# Side-chain changes in a minibinder against an AraC effector-binding domain

The binder covers a surface made largely of loops, together with one helical stretch, on an AraC effector-binding domain-containing protein from Actinomycetota. Methionines, prolines and aromatic rings lie there among polar and charged groups.

Target sequence: MFKRKVKAKEYSSITIAGLEIVTNSIMMPTSTYEDSLLPELWEEFWSIFPKLGVRSTGTCFGVATPLDQNTDPGKIKYLAGVEFKRGVPPGLEFKTVIVPAGKYVRYTHKGPMENLKESYLDAYTNWFPKTKMEMRNAPHLELYDERFDPTSNKCEMDILIPVK

Starting binder, a 65-residue minibinder: SRRRRRRNRRLIAEIEEQLEELEEIREEWREEREEAGGKSSRADSQLEVVDNMIRAAEFRKRELQ

In silico complex, binder last:
Amino acid sequence: MFKRKVKAKEYSSITIAGLEIVTNSIMMPTSTYEDSLLPELWEEFWSIFPKLGVRSTGTCFGVATPLDQNTDPGKIKYLAGVEFKRGVPPGLEFKTVIVPAGKYVRYTHKGPMENLKESYLDAYTNWFPKTKMEMRNAPHLELYDERFDPTSNKCEMDILIPVK
Amino acid sequence: SRRRRRRNRRLIAEIEEQLEELEEIREEWREEREEAGGKSSRADSQLEVVDNMIRAAEFRKRELQ
């Protein structure tokens, strides 16, 4: 099967504000997307954000950072949020993360979200190694845009892996 | 309970299957690093990912025992 050549893309710094939790990585054995607490986190985000009346770019990101794997194996810190270009208005209940500028490669998940685990496993243990690129120490991102419909068997979202 | 113990045995078997796959991946990267004279930042990066996954899997298995 021929796949499109993988290209790293340079991103400027990204300011993202939203809700954050600590949860198990979806790649952890016996974990599922439904058990990951991420659907609930995004539901909570969407119950709040439209009512705030603030201007954002509209592009949404999941921002994932592993905890110390010696003390909290399989745990990540995950922020569900939206991108802001001109800073985050003060007084919001949101946490703000600034993702450093740098290069990313994109793996597109296509299909129902309950299959997201398989996409993560493929991306990190099969697909990314074949790129022959080196991972950069930075937050890992999920990109959600107009392609995304969590109720669709054909929804799309991107996993962005930071590279040197 | 008997139901919980049966469920846990199934989950442990699933984890052991995943560990076997991860250990094969880890060995492949160790071989690549050895072929590069013991220095390969790409292999080290991938080994960190796989080692973290193995550590998480082993932790989960211990919880179920």

The binder's first helix lies against target P29 and T30 and also reaches P129. Its second helix runs from target residues 128–135 past M27 to Q69, P73, M28 and T30. All structures and outcomes here are model predictions, and none comes from an experiment. Each design changes the binder of the best design so far and is compared with it.

## E35A and R60E

E35, in the first helix, has no steady contact with the target. R60, in the second, rests against target M28 and hydrogen-bonds to T30. With both changed, the design outperforms the start in silico and becomes the best design so far.

A35 stays out of contact, while E60 touches target M28 and T30 and adds a hydrogen bond to the T30 backbone. Binder A56 also reaches M28. A carboxylate is a good acceptor for a backbone NH, which makes R60E the likelier contributor, though the changes are not separated.

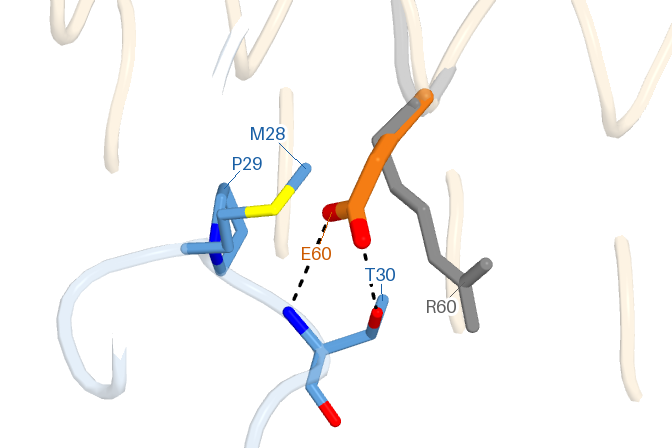
R60E beside target M28, P29 and T30, with the old side chain gray, the new one orange and target residues blue. These views use one predicted model apiece and draw its polar contacts as dashes; some don't hold up in repeat predictions, and the text doesn't count them.

## R55S and E60F

Binder R55 leans on target P73, and E60 hydrogen-bonds to T30. Predicted binding is greatly reduced, and the model cannot place the binder with confidence. Phenylalanine cannot make glutamate's side-chain hydrogen bonds, and serine has much less reach than arginine, so either change could be responsible.

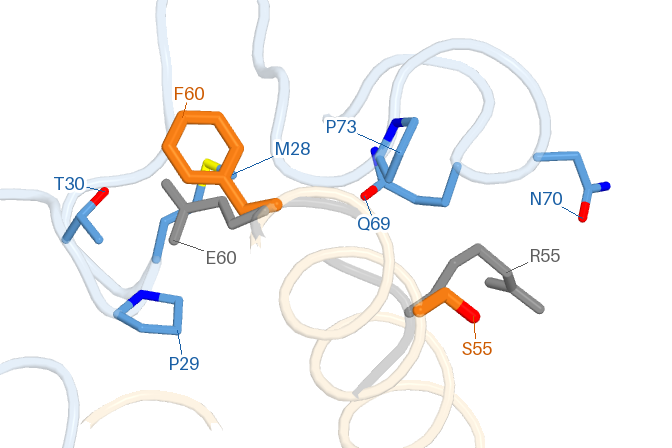
E60F and R55S, laid onto the earlier design's pose, with target M28, T30 and P73.

## V49F

V49, in the second helix, touches target M135. Phenylalanine here is predicted to stabilize the complex and is carried forward. The ring keeps M135 and reaches target Y124, probably covering hydrophobic surface that valine is too short to meet. Nearby, binder R42 gains contact with target E134, and binder Q46 loses target P129.

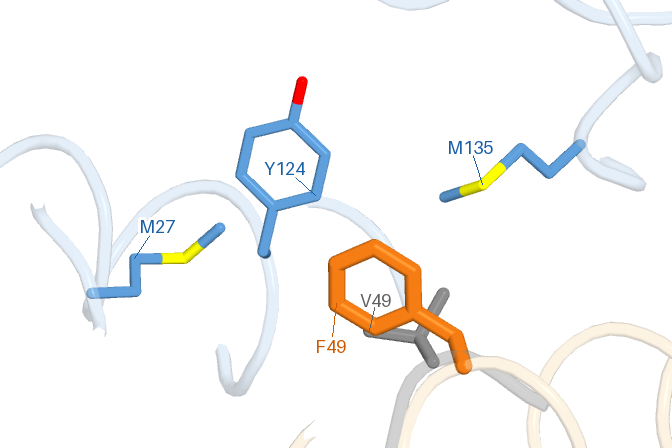
V49F with target M27, Y124 and M135.

## R55E and A56M

Both old residues contact target P73, and A56 also meets M28. The pair is predicted to be highly damaging, leaving no reliable binding arrangement. Methionine may crowd the space alanine occupies, or the charge reversal at 55 may be costly.

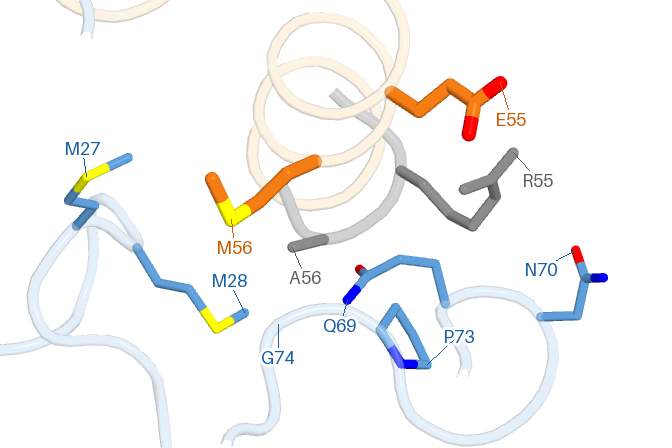
A56M and R55E near target M28, Q69, P73 and G74.

## F49Y

Binder F49 sits against target Y124 and M135, and tyrosine adds only a hydroxyl. This design underperforms badly in silico. The ring retains both partners, although binder R55 loses target P73 and binder A56 loses M28. The contacts do not fully explain so large a drop, but a polar group may be poorly accommodated on this hydrophobic patch.

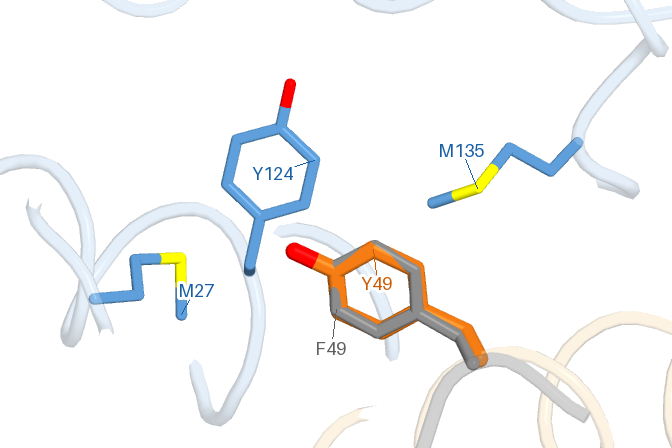
F49Y with target M27, Y124 and M135.

## R42E and R55L

Binder R42 lies along target K132, M133 and E134, close to the like charge of K132, while R55 touches P73. Together the changes are predicted to destabilize the complex severely, and its geometry becomes uncertain. Glutamate could relieve repulsion from K132 only to meet it from E134, but R55L may also contribute.

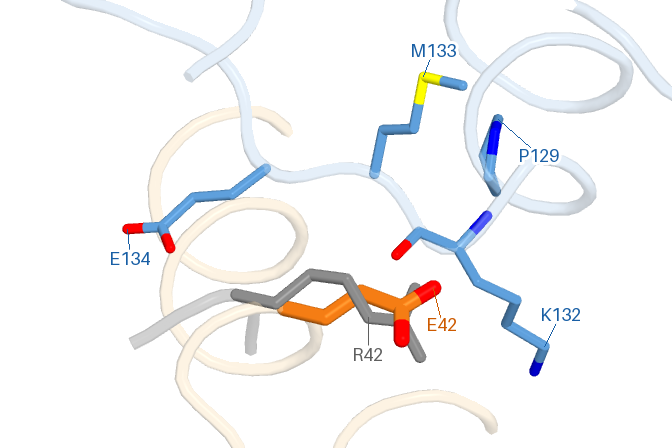
R42E beside target P129, K132, M133 and E134.

## S41E and F49D

Binder S41 hydrogen-bonds to target E134, and F49 covers Y124 and M135. Predicted binding falls sharply, with no dependable placement of the binder. Both changes are plausible liabilities, since one brings an acid next to an acid and the other puts charge on a hydrophobic patch.

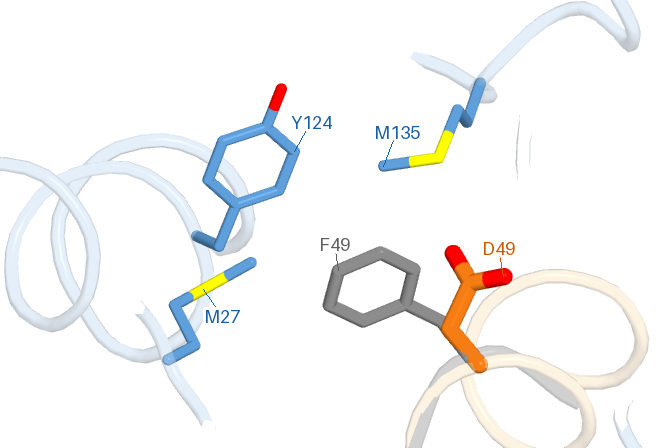
F49D, laid onto the earlier design's pose, with target M27, Y124 and M135.

## A56G

The methyl group of binder A56 meets target M28 and P73. Removing it is predicted to be tolerated but brings no gain, so alanine stays. Glycine only grazes M28, P73 and G74, while binder R55 picks up target Q69. The methyl apparently contributes little, or the new contact offsets its loss.

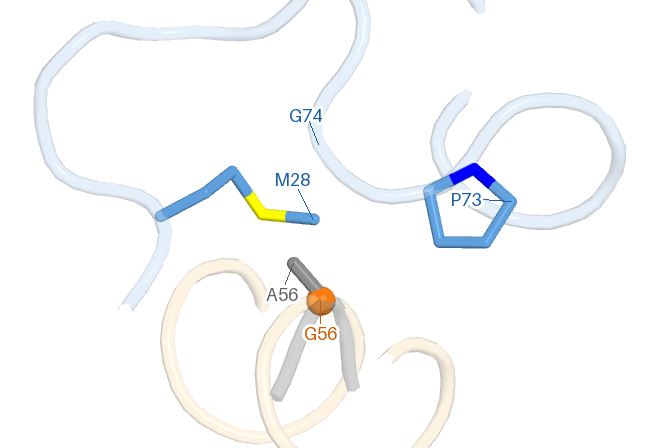
A56G with target M28, P73 and G74.

## Q18A, N52F and R55E

These binder residues touch target P29, Q69 and P73, respectively. The design falls far behind in silico and yields no trustworthy pose. Shortening Q18 could forfeit a contact, and a ring at 52 may suit polar Q69 poorly. R55E is a recurring suspect, again mixed with other changes.

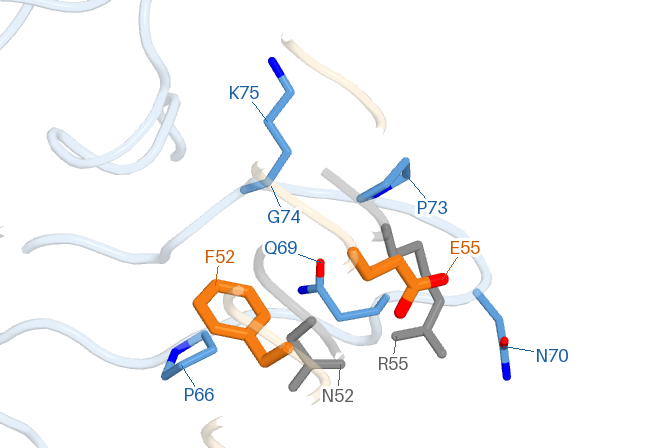
N52F and R55E near target Q69, N70, P73 and G74.

## F59Y

Binder F59 rests on target P73. With tyrosine, predicted binding is essentially unchanged, and the change is not kept. The new ring still meets P73, suggesting that this site, unlike position 49, has room for a hydroxyl.

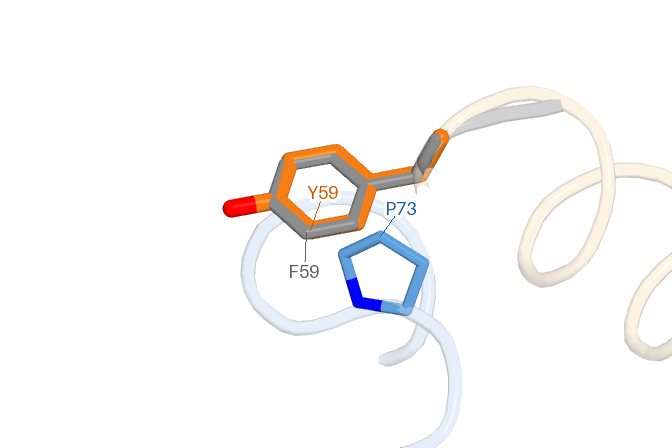
F59Y against target P73.

## E60L

Binder E60 touches target M28 and T30 and hydrogen-bonds to T30, including its backbone. Leucine alone is predicted to be very damaging, and the model no longer settles on a pose. Leucine is similar in size but has no polar tip, so the lost hydrogen bonds are the likely cause. This fits the earlier result with phenylalanine, and the starting arginine could also hydrogen-bond here.

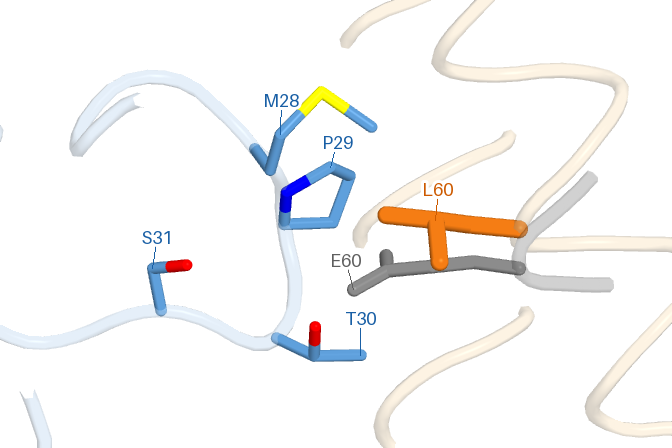
E60L beside target M28, P29, T30 and S31.

## S41D, N52E and A57L

Binder S41 hydrogen-bonds to target E134, N52 touches Q69, and A57 touches P29. The combination is predicted to destabilize the complex strongly, and the binder's position is unresolved. An acid at 41 may again repel E134, though the other changes could matter as much.

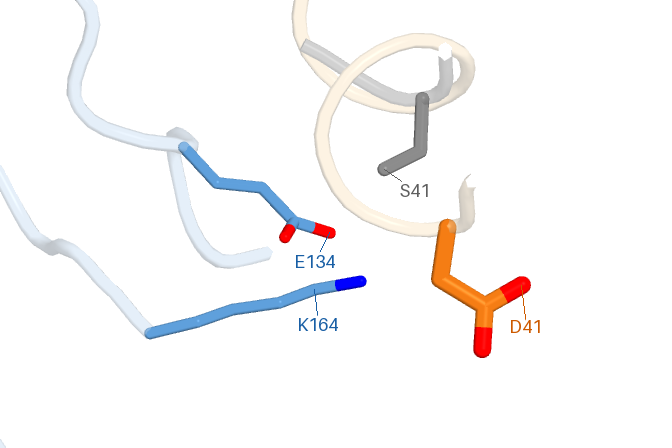
S41D with target E134 and K164.

## I15V, Q18T and F49E

In the first helix, I15 contacts target P29 and T30, and Q18 contacts P29. In the second, F49 meets Y124 and M135. Predicted binding is much reduced, and no convincing complex emerges. Trading the ring for a charge probably hurts, and the shorter side chains at 15 and 18 may also lose their reach.

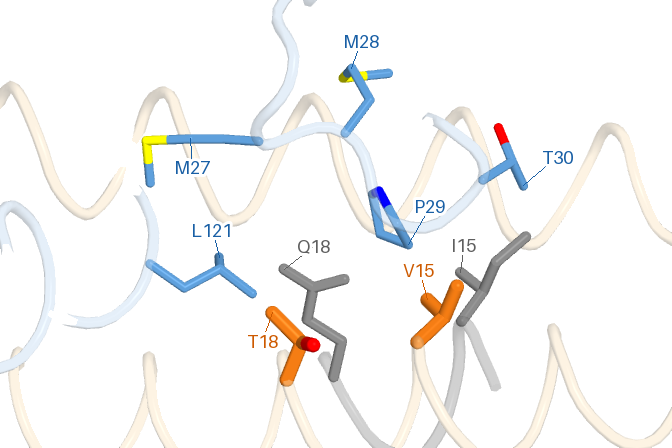
Q18T and I15V near target M28, P29 and T30.

## S45R and Q46R

Binder S45 only brushes target E134 and M135, while Q46 lies against F128. The double change underperforms by a wide margin in silico, without a credible pose. Although E134 offers an opposite charge, two long arginines next to binder R42 may bring too much bulk and positive charge.

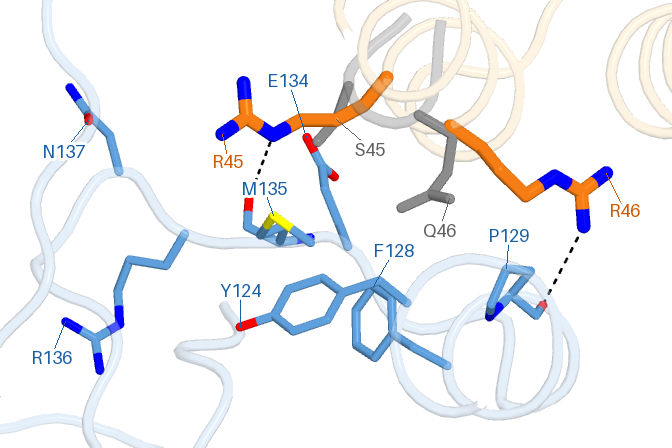
Q46R and S45R near target F128, P129, E134 and M135.

## R42K, Q46E and F59H

Binder R42 lies along target residues 132–134, Q46 touches F128, and F59 touches P73. Predicted binding is improved, making this the best design so far.

K42 hydrogen-bonds to the backbone of target F128, T131 and M133, touches P129 and E134, and bonds to E134 through its own backbone. The close approach to K132's like charge is gone. E46 meets target P129 instead of F128, H59 keeps P73, and binder A56 loses M28. Lysine's compact ammonium group probably fits among the backbone carbonyls better than arginine's broad tip, but no design isolates its share of the gain.

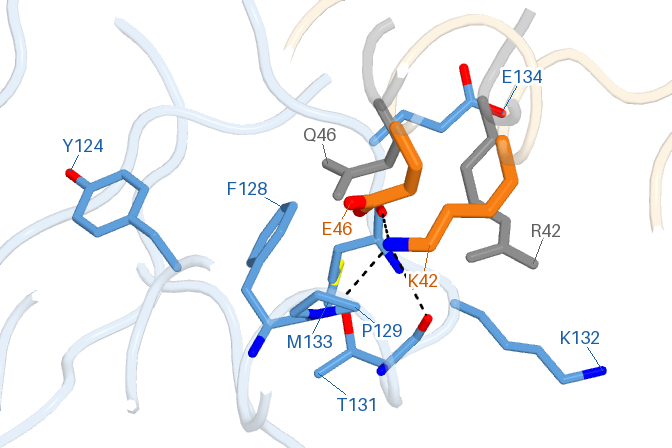
R42K and Q46E with target F128, P129, T131, M133 and E134.

## A57Y

Binder A57 touches target P29. Tyrosine is predicted to be tolerated, with no clear advantage, and is not adopted. It keeps P29, adds target M28 and hydrogen-bonds to the M27 backbone, while binder A56 gains M28 and E60 gains P29. However, binder I15, Q18 and M53 lose target T30, P29 and M27, respectively. The gains and losses appear to cancel.

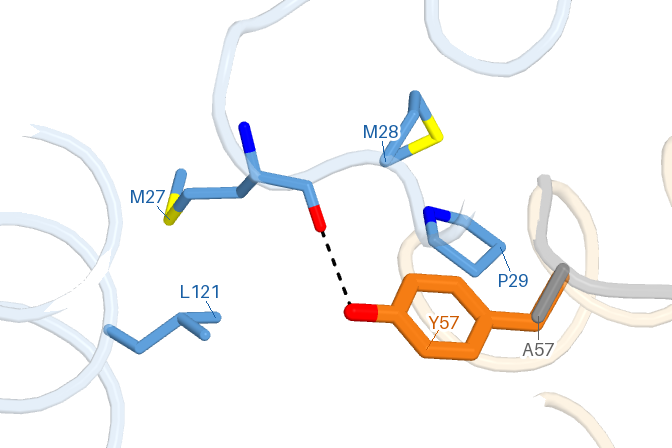
A57Y with target M27, M28, P29 and L121.

## L11Q and I15E

Both old residues contact target T30, and I15 also covers P29. The polar replacements are predicted to be seriously damaging. Q11 still touches T30, but E15 keeps only P29, and binder E60 loses its bond to the T30 backbone. New contacts, from binder Q18 and F49 to target M27 and from binder K42 to target K132, evidently do not compensate. Nonpolar cover here may support the hydrogen bonding of E60.

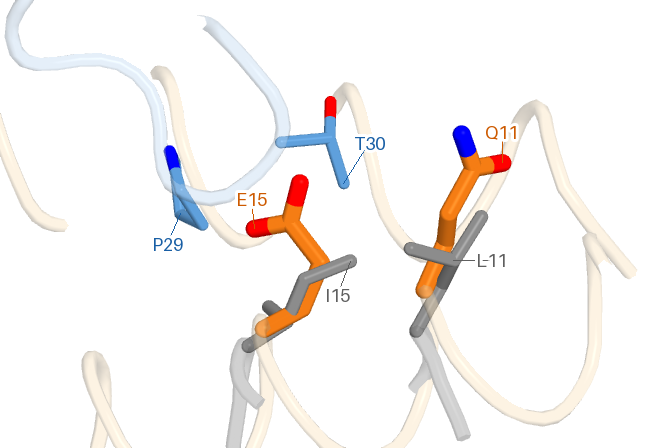
I15E and L11Q against target P29 and T30.

## E23R and A57Y

Binder E23, in the first helix, has no steady target contact, and A57 touches P29. The pair performs about level with the best design so far in silico and is set aside. R23 stays out of contact. Y57 again engages target M27, M28 and P29, while binder L11 and I15 lose T30 and Q18 loses P29. Since A57Y alone is also neutral, E23R seems to matter little.

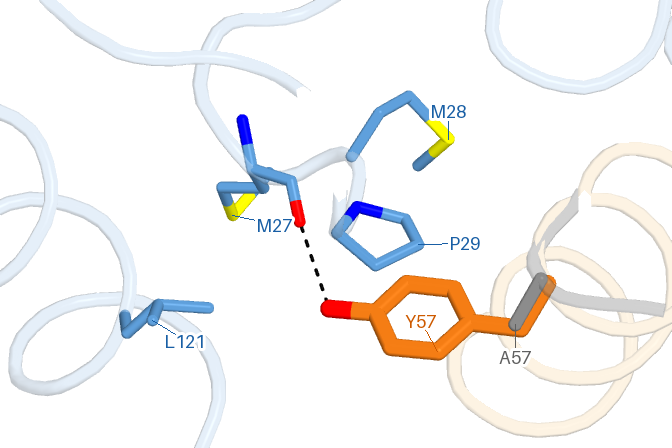
A57Y beside target M27, M28, P29 and L121.

## I15L, Q18E and A57V

All three old binder residues contact target P29, and I15 also touches T30. Predicted binding drops steeply, and the model finds no secure placement. Reshaping several side chains around one proline may spoil their joint fit. Size at 57 alone is an unlikely explanation, because tyrosine is tolerated there.

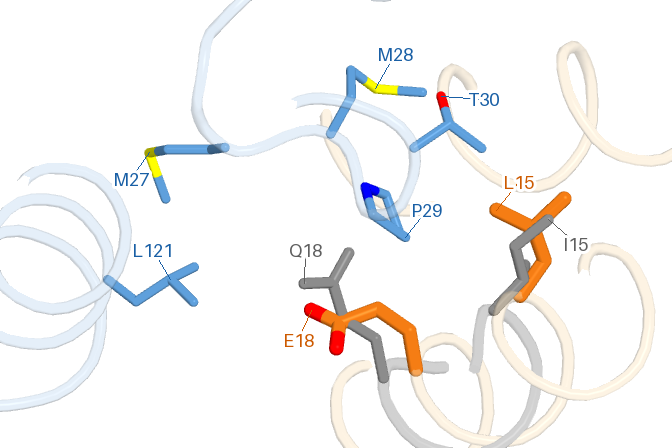
Q18E and I15L near target M28, P29 and T30.

## The resulting binder

The best design overall carries E35A, R42K, Q46E, V49F, F59H and R60E. It far outperforms the start in silico, and its interface is predicted with confidence.

Final sequence: SRRRRRRNRRLIAEIEEQLEELEEIREEWREEREAAGGKSSKADSELEFVDNMIRAAEHEKRELQ

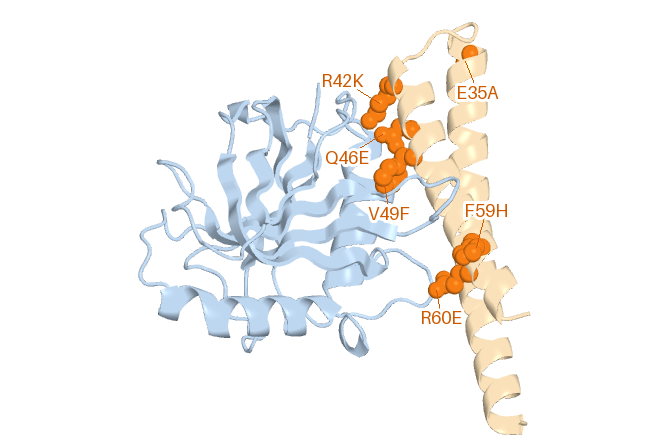
The whole final complex, with the target pale blue, the binder pale orange and side chains that differ from the start as orange spheres.

## What this target wants

The predictions favor a nonpolar ring at binder position 49, against target Y124 and M135, and a hydrogen-bonding side chain at 60, best glutamate, facing target T30. Single changes support both. They also favor lysine at 42 among the backbone carbonyls of target residues 128–133, though it is assessed only alongside E46 and H59.

Combined changes argue more tentatively for nonpolar residues at binder 11 and 15, over target P29 and T30, and for serine at 41 beside target E134. Every design replacing binder R55 fares much worse, but always with other changes, and R55 has no steady contact in the final model. There is more freedom at binder 56 (alanine or glycine), 57 (alanine or tyrosine) and 59, where each ring tried meets target P73.

The models argue against a hydroxyl or acid at binder 49 and a purely hydrophobic side chain at 60. Less certainly, they disfavor acids at 41, paired arginines at 45 and 46, and polar replacements at 11 and 15.